HigB is an endoribonuclease that serves as the toxin of a bacterial toxin–antitoxin system. The site considered here combines helices, adjoining loops and a short stretch of strand, and presents a mixture of nonpolar and charged side chains.

Target sequence: MIESFRNKALKRYWTKGDEKGLRADWRLRIKIILDAIEVAHSPEELDIIGFGFHALTGDKNGRYAITVSRNWRITFGWHNSDAIDLDLEDYHGK

Starting nanobody (VHH) sequence: QVQLQESGGGLVQAGGSLRLSCAASGSVSNIFKMGWYRQAPGKQRELVAHSFLDFLVYYADSVKGRFTISRDNAKNTVYLQMNSLKPEDTAVYYCNAIELVGHYSLEEYWGQGTQVTVSS

Co-folded model of the target and the binder:
């Protein structure tokens, strides 16, 4: 289950149904990614074709990423059966 | 293009069972989410169950333990087995599918709906 957010636009969408903070061309994909994260029992279940799922390393160890666009990812941690600290991050320039 | 065809709706007495089917046809190369929604008269459409591929499944609390979603990848078909039906399950049931059509692009498809009526 999704437990917490770092990103306010994702939080407003998930808790209030308010999607206006999400780019219009990403809304469907973000909704699908969050739906999948909600029902997953472990991060490995999110290794779905087309998601670009991978574990992060270094100073982001213990976090995972799923592709939203060429340069943008939904990132999150995992604790027990819960996804935590969901964020929307720009990988551009890395 | 993907087209969705529901079947299996009908009239059933409370406590009875129905099995809904939804077959996807057309360019069905990469459907990764299929599910069922329902809409009762005077209510908003609600999610009943969905399946990501053939292993990640979700059920609404109102149907847990009574409904089972399953998928036949060879037939591009999703099923909803509905047991212990209640009058409150009366609704039009809609099939929904999400297809990955590019690197990051998604397409959403809806069926026309099939009526389920549960008499007391």
């Amino acid at each position: 289950m999704i437990e917490s957010f770092r990103n306010k636009a994702l939080k407003r969408y998930w808790t209030k149904g308010d999607e206006k903070g999400l780019r219009a061309d990403w809304r469907l994909r973000i909704k699908i990614i969050l739906d999948a994260i909600e029902v997953a029992h472990s991060p490995e279940e999110l290794d779905i074709i087309g998601f670009g799922f991978h574990a992060l390393t270094g100073d982001k160890n213990g976090r995972y990423a799923i592709t939203v666009s060429r340069n943008w990812r939904i990132t999150f941690g995992w604790h027990n059966s819960d996804a935590i600290d969901l964020d929307l991050e720009d990988y551009h320039g890395k | 293009q993907v087209q969705l065809q529901e079947s299996g709706g009908g009239l059933v007495q409370a406590g009875g069972s129905l099995r809904l089917s939804c077959a996807a046809s057309g360019s069905v190369s990469n459907i990764f989410k299929m599910g069922w929604y329902r809409q009762a008269p005077g209510k908003q459409r609600e999610l009943v169950a969905h399946s990501f591929l053939d292993f990640l499944v979700y059920y609404a609390d109102s149907v847990k333990g009574r409904f089972t979603i399953s998928r036949d990848n060879a037939k591009n078909t999703v099923y909803l087995q509905m047991n212990s039906l209640k009058p409150e399950d009366t609704a039009v049931y809609y099939c929904n599918a999400i297809e990955l059509v590019g690197h990051y692009s998604l397409e959403e498809y809806w069926g026309q709906g099939t009526q389920v009526t549960v008499s007391s």

All structures and binding effects described here were computed, not measured. Residues are numbered sequentially along each chain rather than by an antibody convention. Each round introduced substitutions into the complementarity-determining regions (CDRs) of the parent, meaning the best design at that point. The first parent was the starting nanobody, which could not be placed reliably on HigB.

## Round 1: positions 52, 58 and 106

Substituting F to V at position 52, Y to W at position 58 and L to R at position 106 left the binder with weaker predicted binding. Neither parent nor variant had a dependable pose, so contacts could not assign the loss to the CDR2 changes or the new CDR3 charge. The parent was retained.

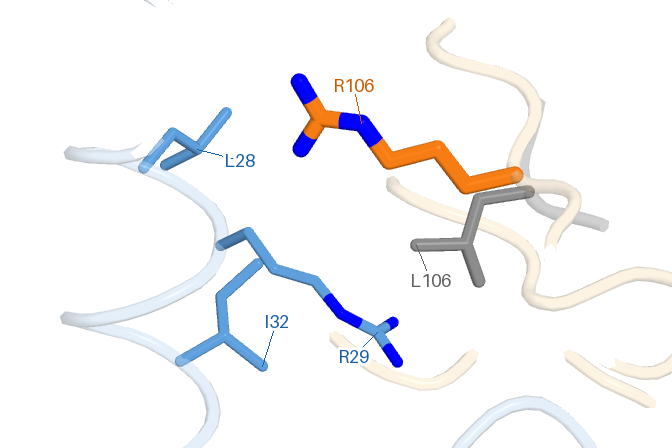
L to R at position 106 near target L28, R29 and I32, with the parent laid onto the new pose (old side chain gray, new orange, target residues blue). Here and below, any dashes link polar atoms that lie close in one sampled model; only those that persist from model to model count as bonds in the text.

## Round 2: position 55

Under F to L at position 55, predicted affinity hardly moved. This CDR2 substitution exchanged an aromatic side chain for an aliphatic one while preserving hydrophobicity. The pose remained uncertain, and leucine was not adopted.

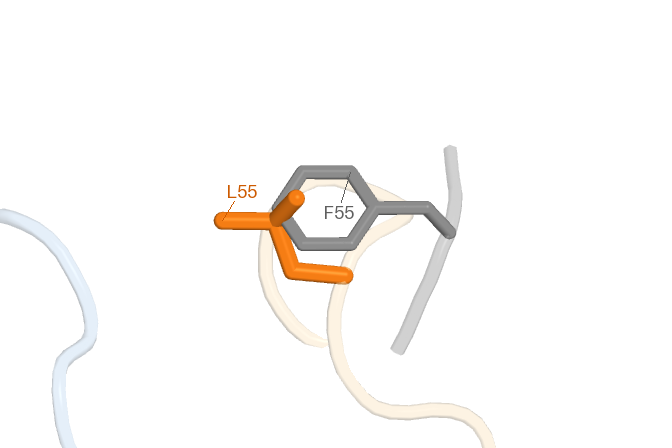
F to L at position 55, with the parent laid onto the new pose and no target residue close enough to draw.

## Round 3: position 52

According to the prediction, F to H at position 52 made the binder worse at holding the target, and it was discarded. Histidine kept a ring in CDR2 but added polarity, which may have been unfavorable, although no reliable contacts were available to support this.

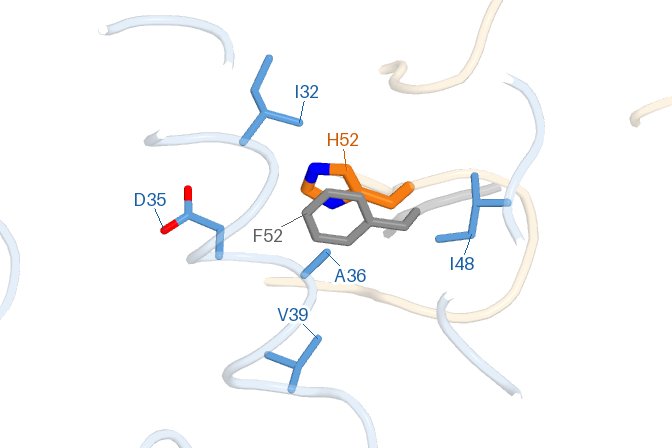
F to H at position 52, with target I32, D35, A36, V39 and I48.

## Round 4: positions 52, 56 and 104

With the parent as the baseline, F to K at position 52, L to Y at position 56 and Y to R at position 104 lowered predicted affinity. Positive charges replaced aromatic rings in CDR2 and CDR3, but without a trustworthy pose the cause remained open. None was kept.

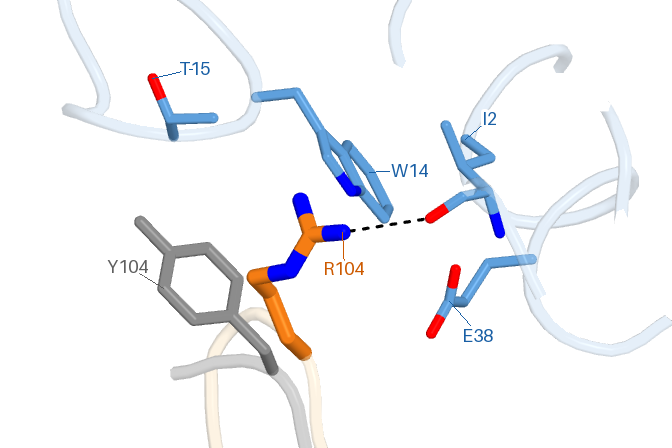
Y to R at position 104 near target I2, W14, T15 and E38, with the parent laid onto the new pose.

## Round 5: position 55

For F to S at position 55, the computed result was a gain in binding over the parent. The nanobody could now be placed on HigB, yet its S55 made no persistent contact. Since leucine had behaved like phenylalanine, this CDR2 position may have preferred a small polar residue to a hydrophobic one, perhaps through solvation or loop shape. The variant became the parent.

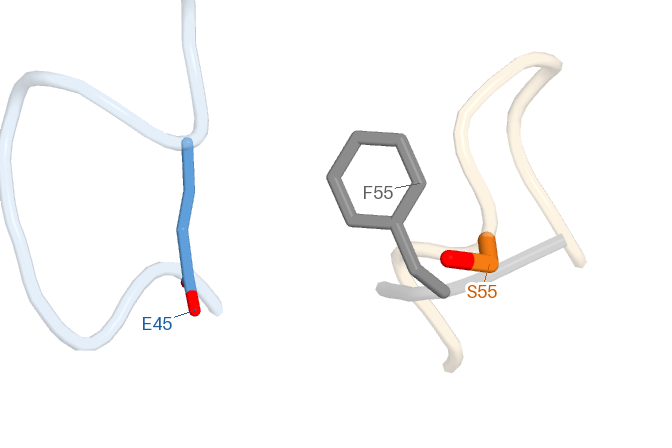
F to S at position 55, with target E45.

## Round 6: position 50

With H to R at position 50, the complex was expected to form far less readily. In CDR2, binder H50 had rested against target D35, whereas the variant had no reliable pose. Arginine might seem a natural partner for aspartate, but it may have been too long for the space beside this helix. Histidine was retained.

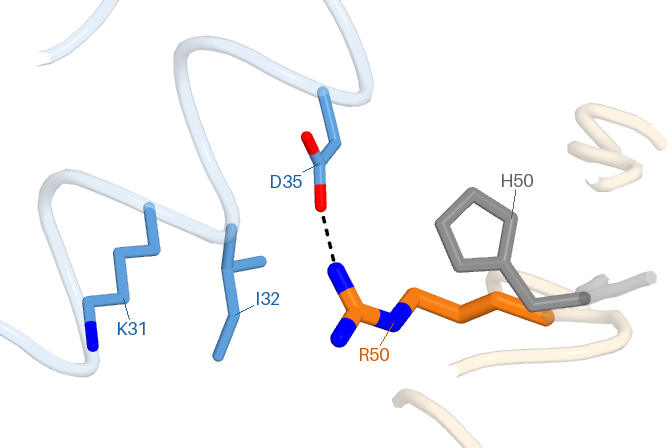
H to R at position 50, with target K31, I32 and D35.

## Round 7: position 32

Substituting F to A at position 32 left the binder holding HigB less tightly in the prediction. The CDR1 ring had packed against target I32, I48 and F51, while alanine made no lasting contact. New packing of binder I98 on target L28, and binder L100 on target G50, apparently did not compensate for vacating this hydrophobic patch. The parent stood.

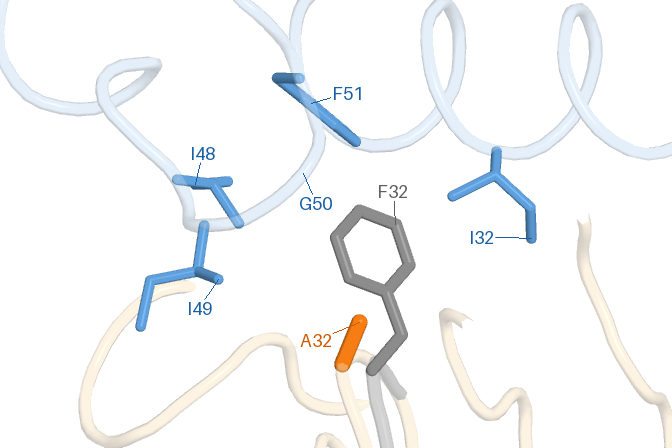
F to A at position 32, with target I32, I48, I49, G50 and F51.

## Round 8: position 32

Under F to W at position 32, computed affinity stayed about the same. Tryptophan kept contact with target I32 and F51, exchanged I48 for R29 and G50, and hydrogen-bonded to the backbone of target I49. The patch thus seemed to accept a larger aromatic ring without rewarding it, and phenylalanine stayed.

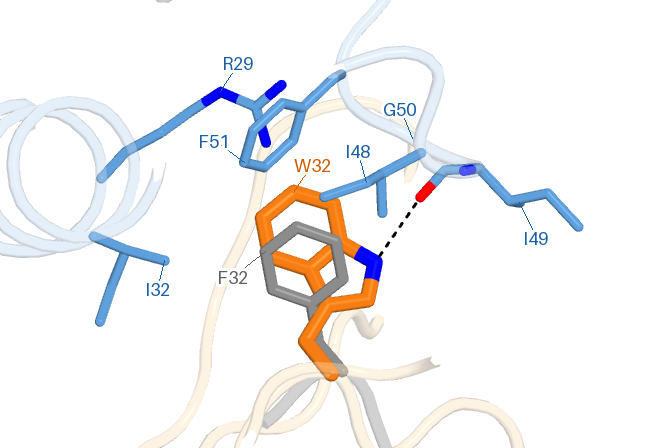
F to W at position 32, with target R29, I32 and I48 through F51.

## Round 9: positions 32, 50 and 98

Together, F to L at position 32, H to Y at position 50 and I to R at position 98 were predicted to make the binder far worse at holding the target. No dependable pose remained, and the set was rejected. Binder I98 in CDR3 had packed on target I32, a plausibly poor neighbor for a charge, but the changes facing the hydrophobic patch and target D35 could also have contributed.

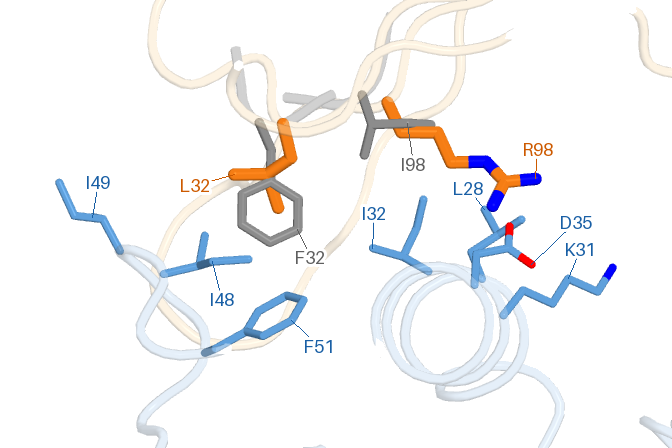
F to L at position 32 and I to R at position 98, with target residues including L28, I32, D35 and F51.

## Round 10: position 57

Relative to the parent, V to I at position 57 raised modelled affinity, and it was carried forward. Both CDR2 side chains only grazed target V39, so local contacts did not explain the gain. Binder Y104 in CDR3 newly packed against target R29, suggesting an indirect adjustment of the interface.

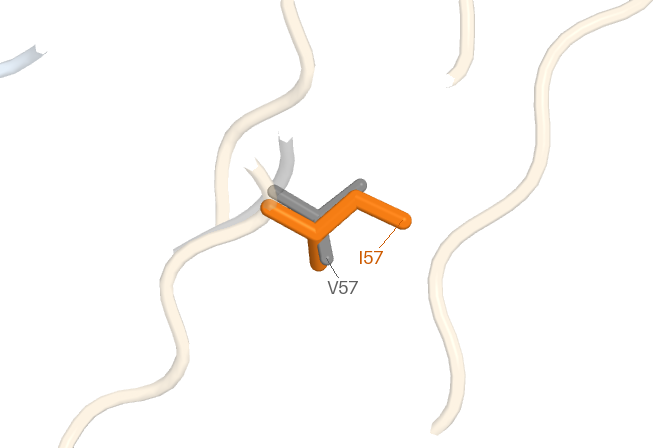
V to I at position 57, with no target residue close enough to draw.

## Round 11: position 100

For L to N at position 100, the result was a loss of predicted binding relative to the parent. The CDR3 leucine had lain against target G50, which asparagine scarcely reached. Glycine leaves the backbone accessible, and a nonpolar side chain may have covered this loop better than an amide. Leucine was kept.

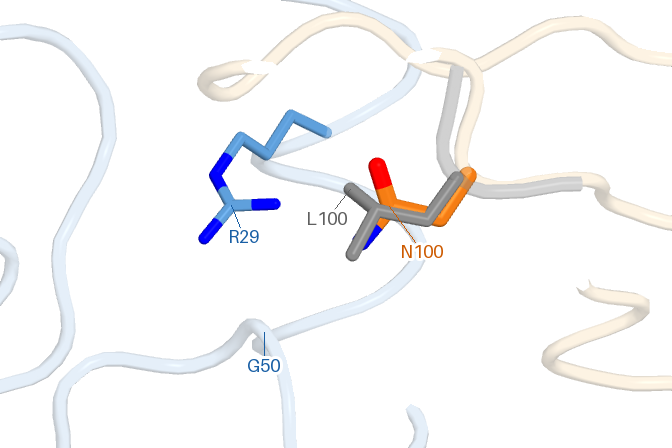
L to N at position 100, with target R29 and G50.

## Round 12: positions 33, 52 and 104

With K to L at position 33, F to I at position 52 and Y to F at position 104, the complex was expected to form far more readily. Binder L33 packed on target I32 as lysine had, but without bringing a charge to that nonpolar residue. Binder I52 kept target I32 and A36 while releasing I48. Binder F104 retained target R29, T67 and S69, lost R70, and formed a hydrogen bond from its own backbone to R29.

Elsewhere, binder H50 gained a hydrogen bond to target D35, and binder Y58 gained packing on target D35 and E38. Binder L56 lost target E45, and binder L106 lost target I32. A better nonpolar fit around target I32 may have helped the nanobody settle on the helix, but no substitution could be credited alone. All three passed into the new parent.

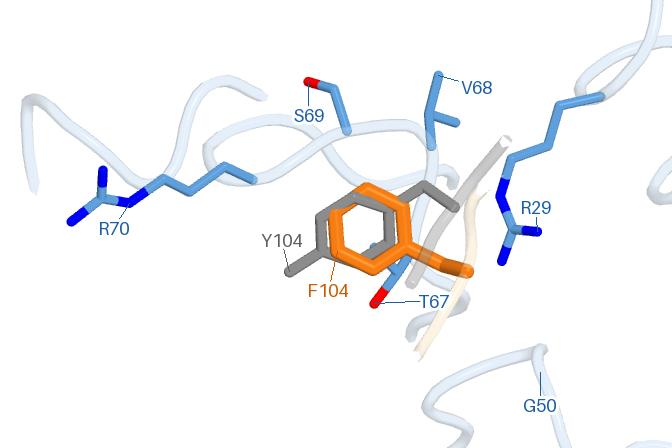
Y to F at position 104, with target R29, G50 and T67 through R70.

## Round 13: position 106

Substituting L to Y at position 106 left the binder less tightly bound in the model. The CDR3 tyrosine kept target L28 and R29, reached target I32 and hydrogen-bonded to R29. However, binder I52 lost target I32, binder L100 lost target I49, and binder F104 lost its backbone bond to target R29. The bulkier ring appeared to gain its contacts at the expense of others, and it was not adopted.

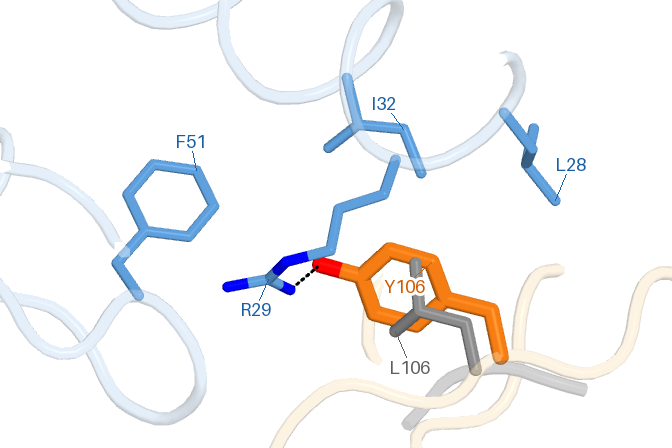
L to Y at position 106, with target L28, R29, I32 and F51.

## Round 14: positions 33, 98 and 100

Under L to V at position 33, I to F at position 98 and L to Y at position 100, predicted affinity fell sharply. The parent's residues had together covered target L28, I32, I49 and G50, whereas the variant could not be placed with confidence. Shortening one side chain and enlarging the others may have spoiled a close fit. The parent was unchanged.

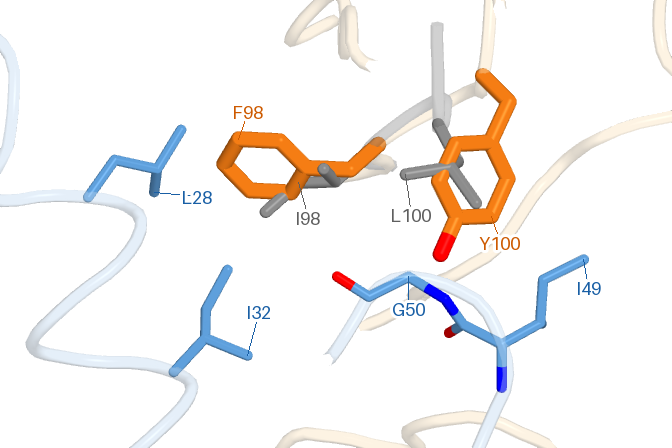
L to Y at position 100 and I to F at position 98, laid onto the parent's pose beside target L28, I32, I49 and G50.

## Round 15: positions 50, 56 and 104

According to the prediction, H to T at position 50, L to Y at position 56 and F to Y at position 104 made the binder much worse at holding HigB. The set removed the histidine bonded to target D35, enlarged the residue lying on target V39 and A40, and restored a hydroxyl near the strand. No credible pose emerged to distinguish these effects, and the set was discarded.

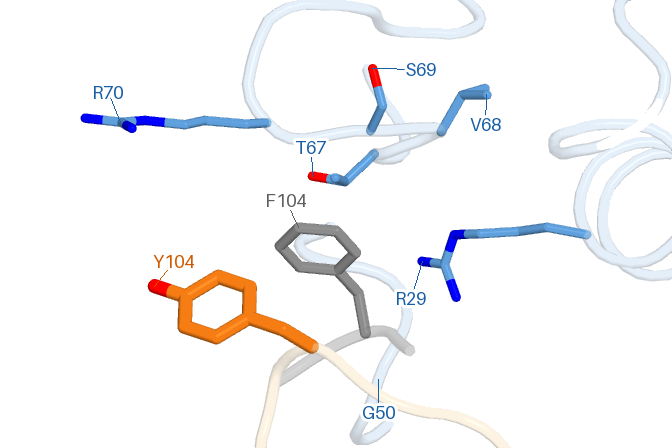
F to Y at position 104, laid onto the parent's pose beside target R29, G50 and T67 through R70.

## Round 16: positions 57, 104 and 106

Against the parent, I to L at position 57, F to Y at position 104 and L to I at position 106 greatly lowered computed affinity. Binder L57 still only brushed target V39. Binder Y104 lay on target T67, S69 and R70, and binder I106 on target L28, but neither engaged target R29 any longer. Binder L56 and L100 also lost target A40 and I49, respectively. Releasing R29 was a plausible cause, although no single substitution could be blamed. None was retained.

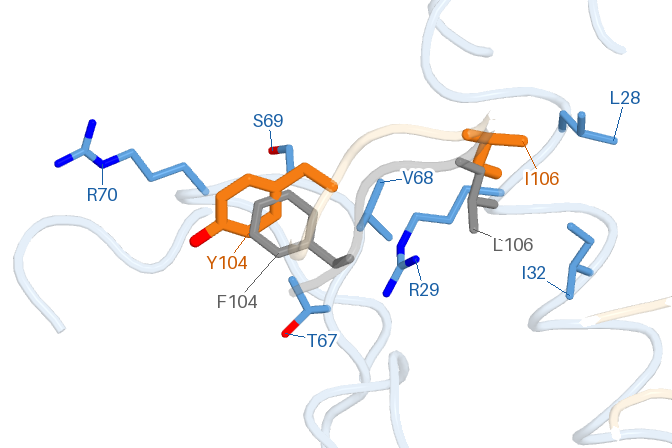
F to Y at position 104 and L to I at position 106, with target L28, R29, I32 and T67 through R70.

## Round 17: position 106

For L to R at position 106, the result was a large loss of predicted binding. Leucine had packed on target L28 and R29, whereas the variant adopted a different pose in which arginine only skimmed target M1, E38 and V39. Repulsion from target R29, or poor accommodation of the longer side chain, may have disfavored the original arrangement. Leucine remained.

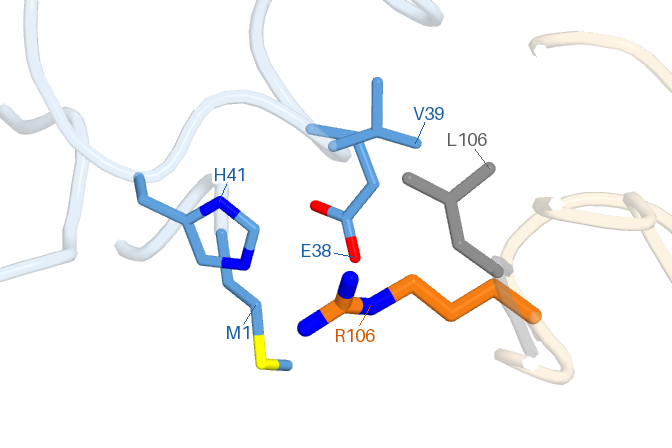
L to R at position 106 near target M1, E38, V39 and H41, with the parent laid onto the new pose.

## Round 18: position 32

With F to A at position 32, now made in the current parent, the complex was expected to form much less readily. Packing on target I48 and F51 vanished. Binder I52 and L100 also lost target I32 and I49, respectively, and binder F104 lost its bond to target R29, although binder L56 regained target E45. The ring seemed to support the wider interface and was kept.

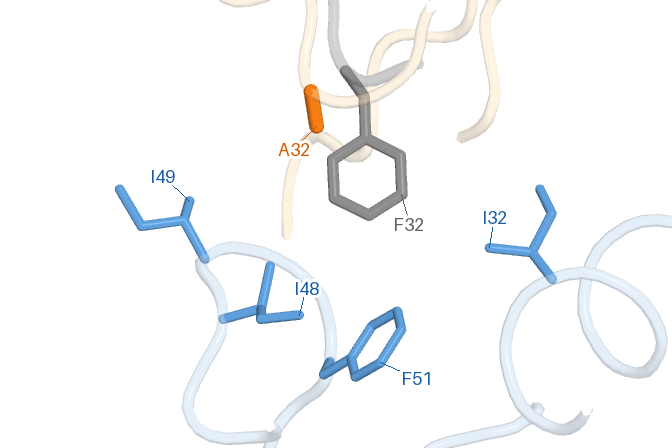
F to A at position 32, with target I32, I48, I49 and F51.

## Round 19: position 54

Substituting D to S at position 54 left predicted binding about as tight as before. Neither CDR2 residue contacted the target consistently, which may explain why removing the charge mattered little. The substitution was not carried forward.

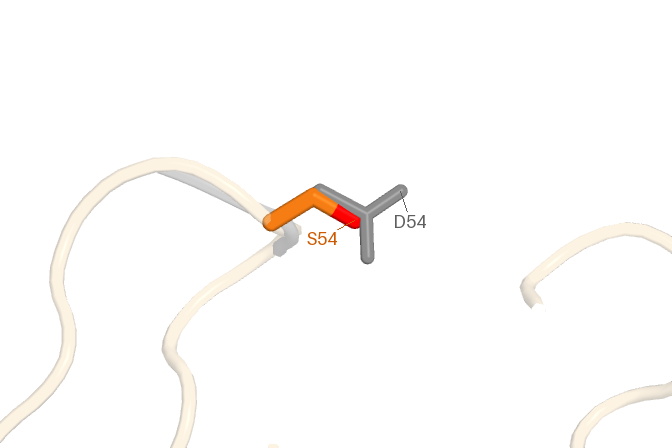
D to S at position 54, with no target residue close enough to draw.

## The resulting design and the preferences of HigB

The best design was the one formed in round 12: QVQLQESGGGLVQAGGSLRLSCAASGSVSNIFLMGWYRQAPGKQRELVAHSILDSLIYYADSVKGRFTISRDNAKNTVYLQMNSLKPEDTAVYYCNAIELVGHFSLEEYWGQGTQVTVSS

It carried K to L at position 33, F to I at position 52, F to S at position 55, V to I at position 57 and Y to F at position 104. Its predicted binding was far better than that of the starting nanobody, and its interface was modelled with confidence.

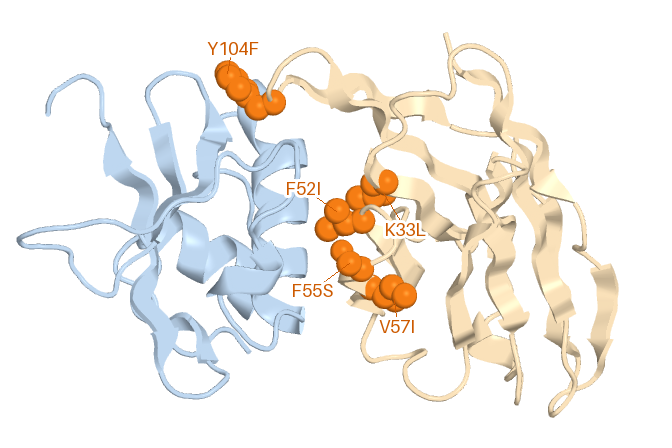
The final complex, with the target pale blue, the binder pale orange and side chains that differ from the start as orange spheres.

The predictions favored a largely nonpolar binder surface centered on target I32, which was met by the aliphatic binder residues L33, I52 and I98. They favored an aromatic ring at binder position 32, with phenylalanine and tryptophan performing similarly. Binder L53 and L100 covered the target loop from I48 to G50, while binder L56 and Y58 extended the interface around target V39. In CDR3, binder F104 and L106 engaged target R29, with F104 also lying on the strand and binder E108 on target L28. Histidine was the preferred residue tried at binder position 50, opposite target D35. Serine at binder position 55 and isoleucine at 57 helped despite little or no direct contact.

The predictions disfavored alanine at binder position 32, arginine at 50, asparagine at 100, tyrosine or arginine at 106 and, in the starting design, histidine at 52. Preferences at binder positions 33, 56, 58, 98 and 104 were less certain because they rested on combined substitutions, and positions 53 and 108 were never varied. Overall, the predictions favored side chains that fitted the nonpolar surface while preserving the hydrogen bonds to target R29 and D35, over those that added local contacts at the expense of the rest of the interface.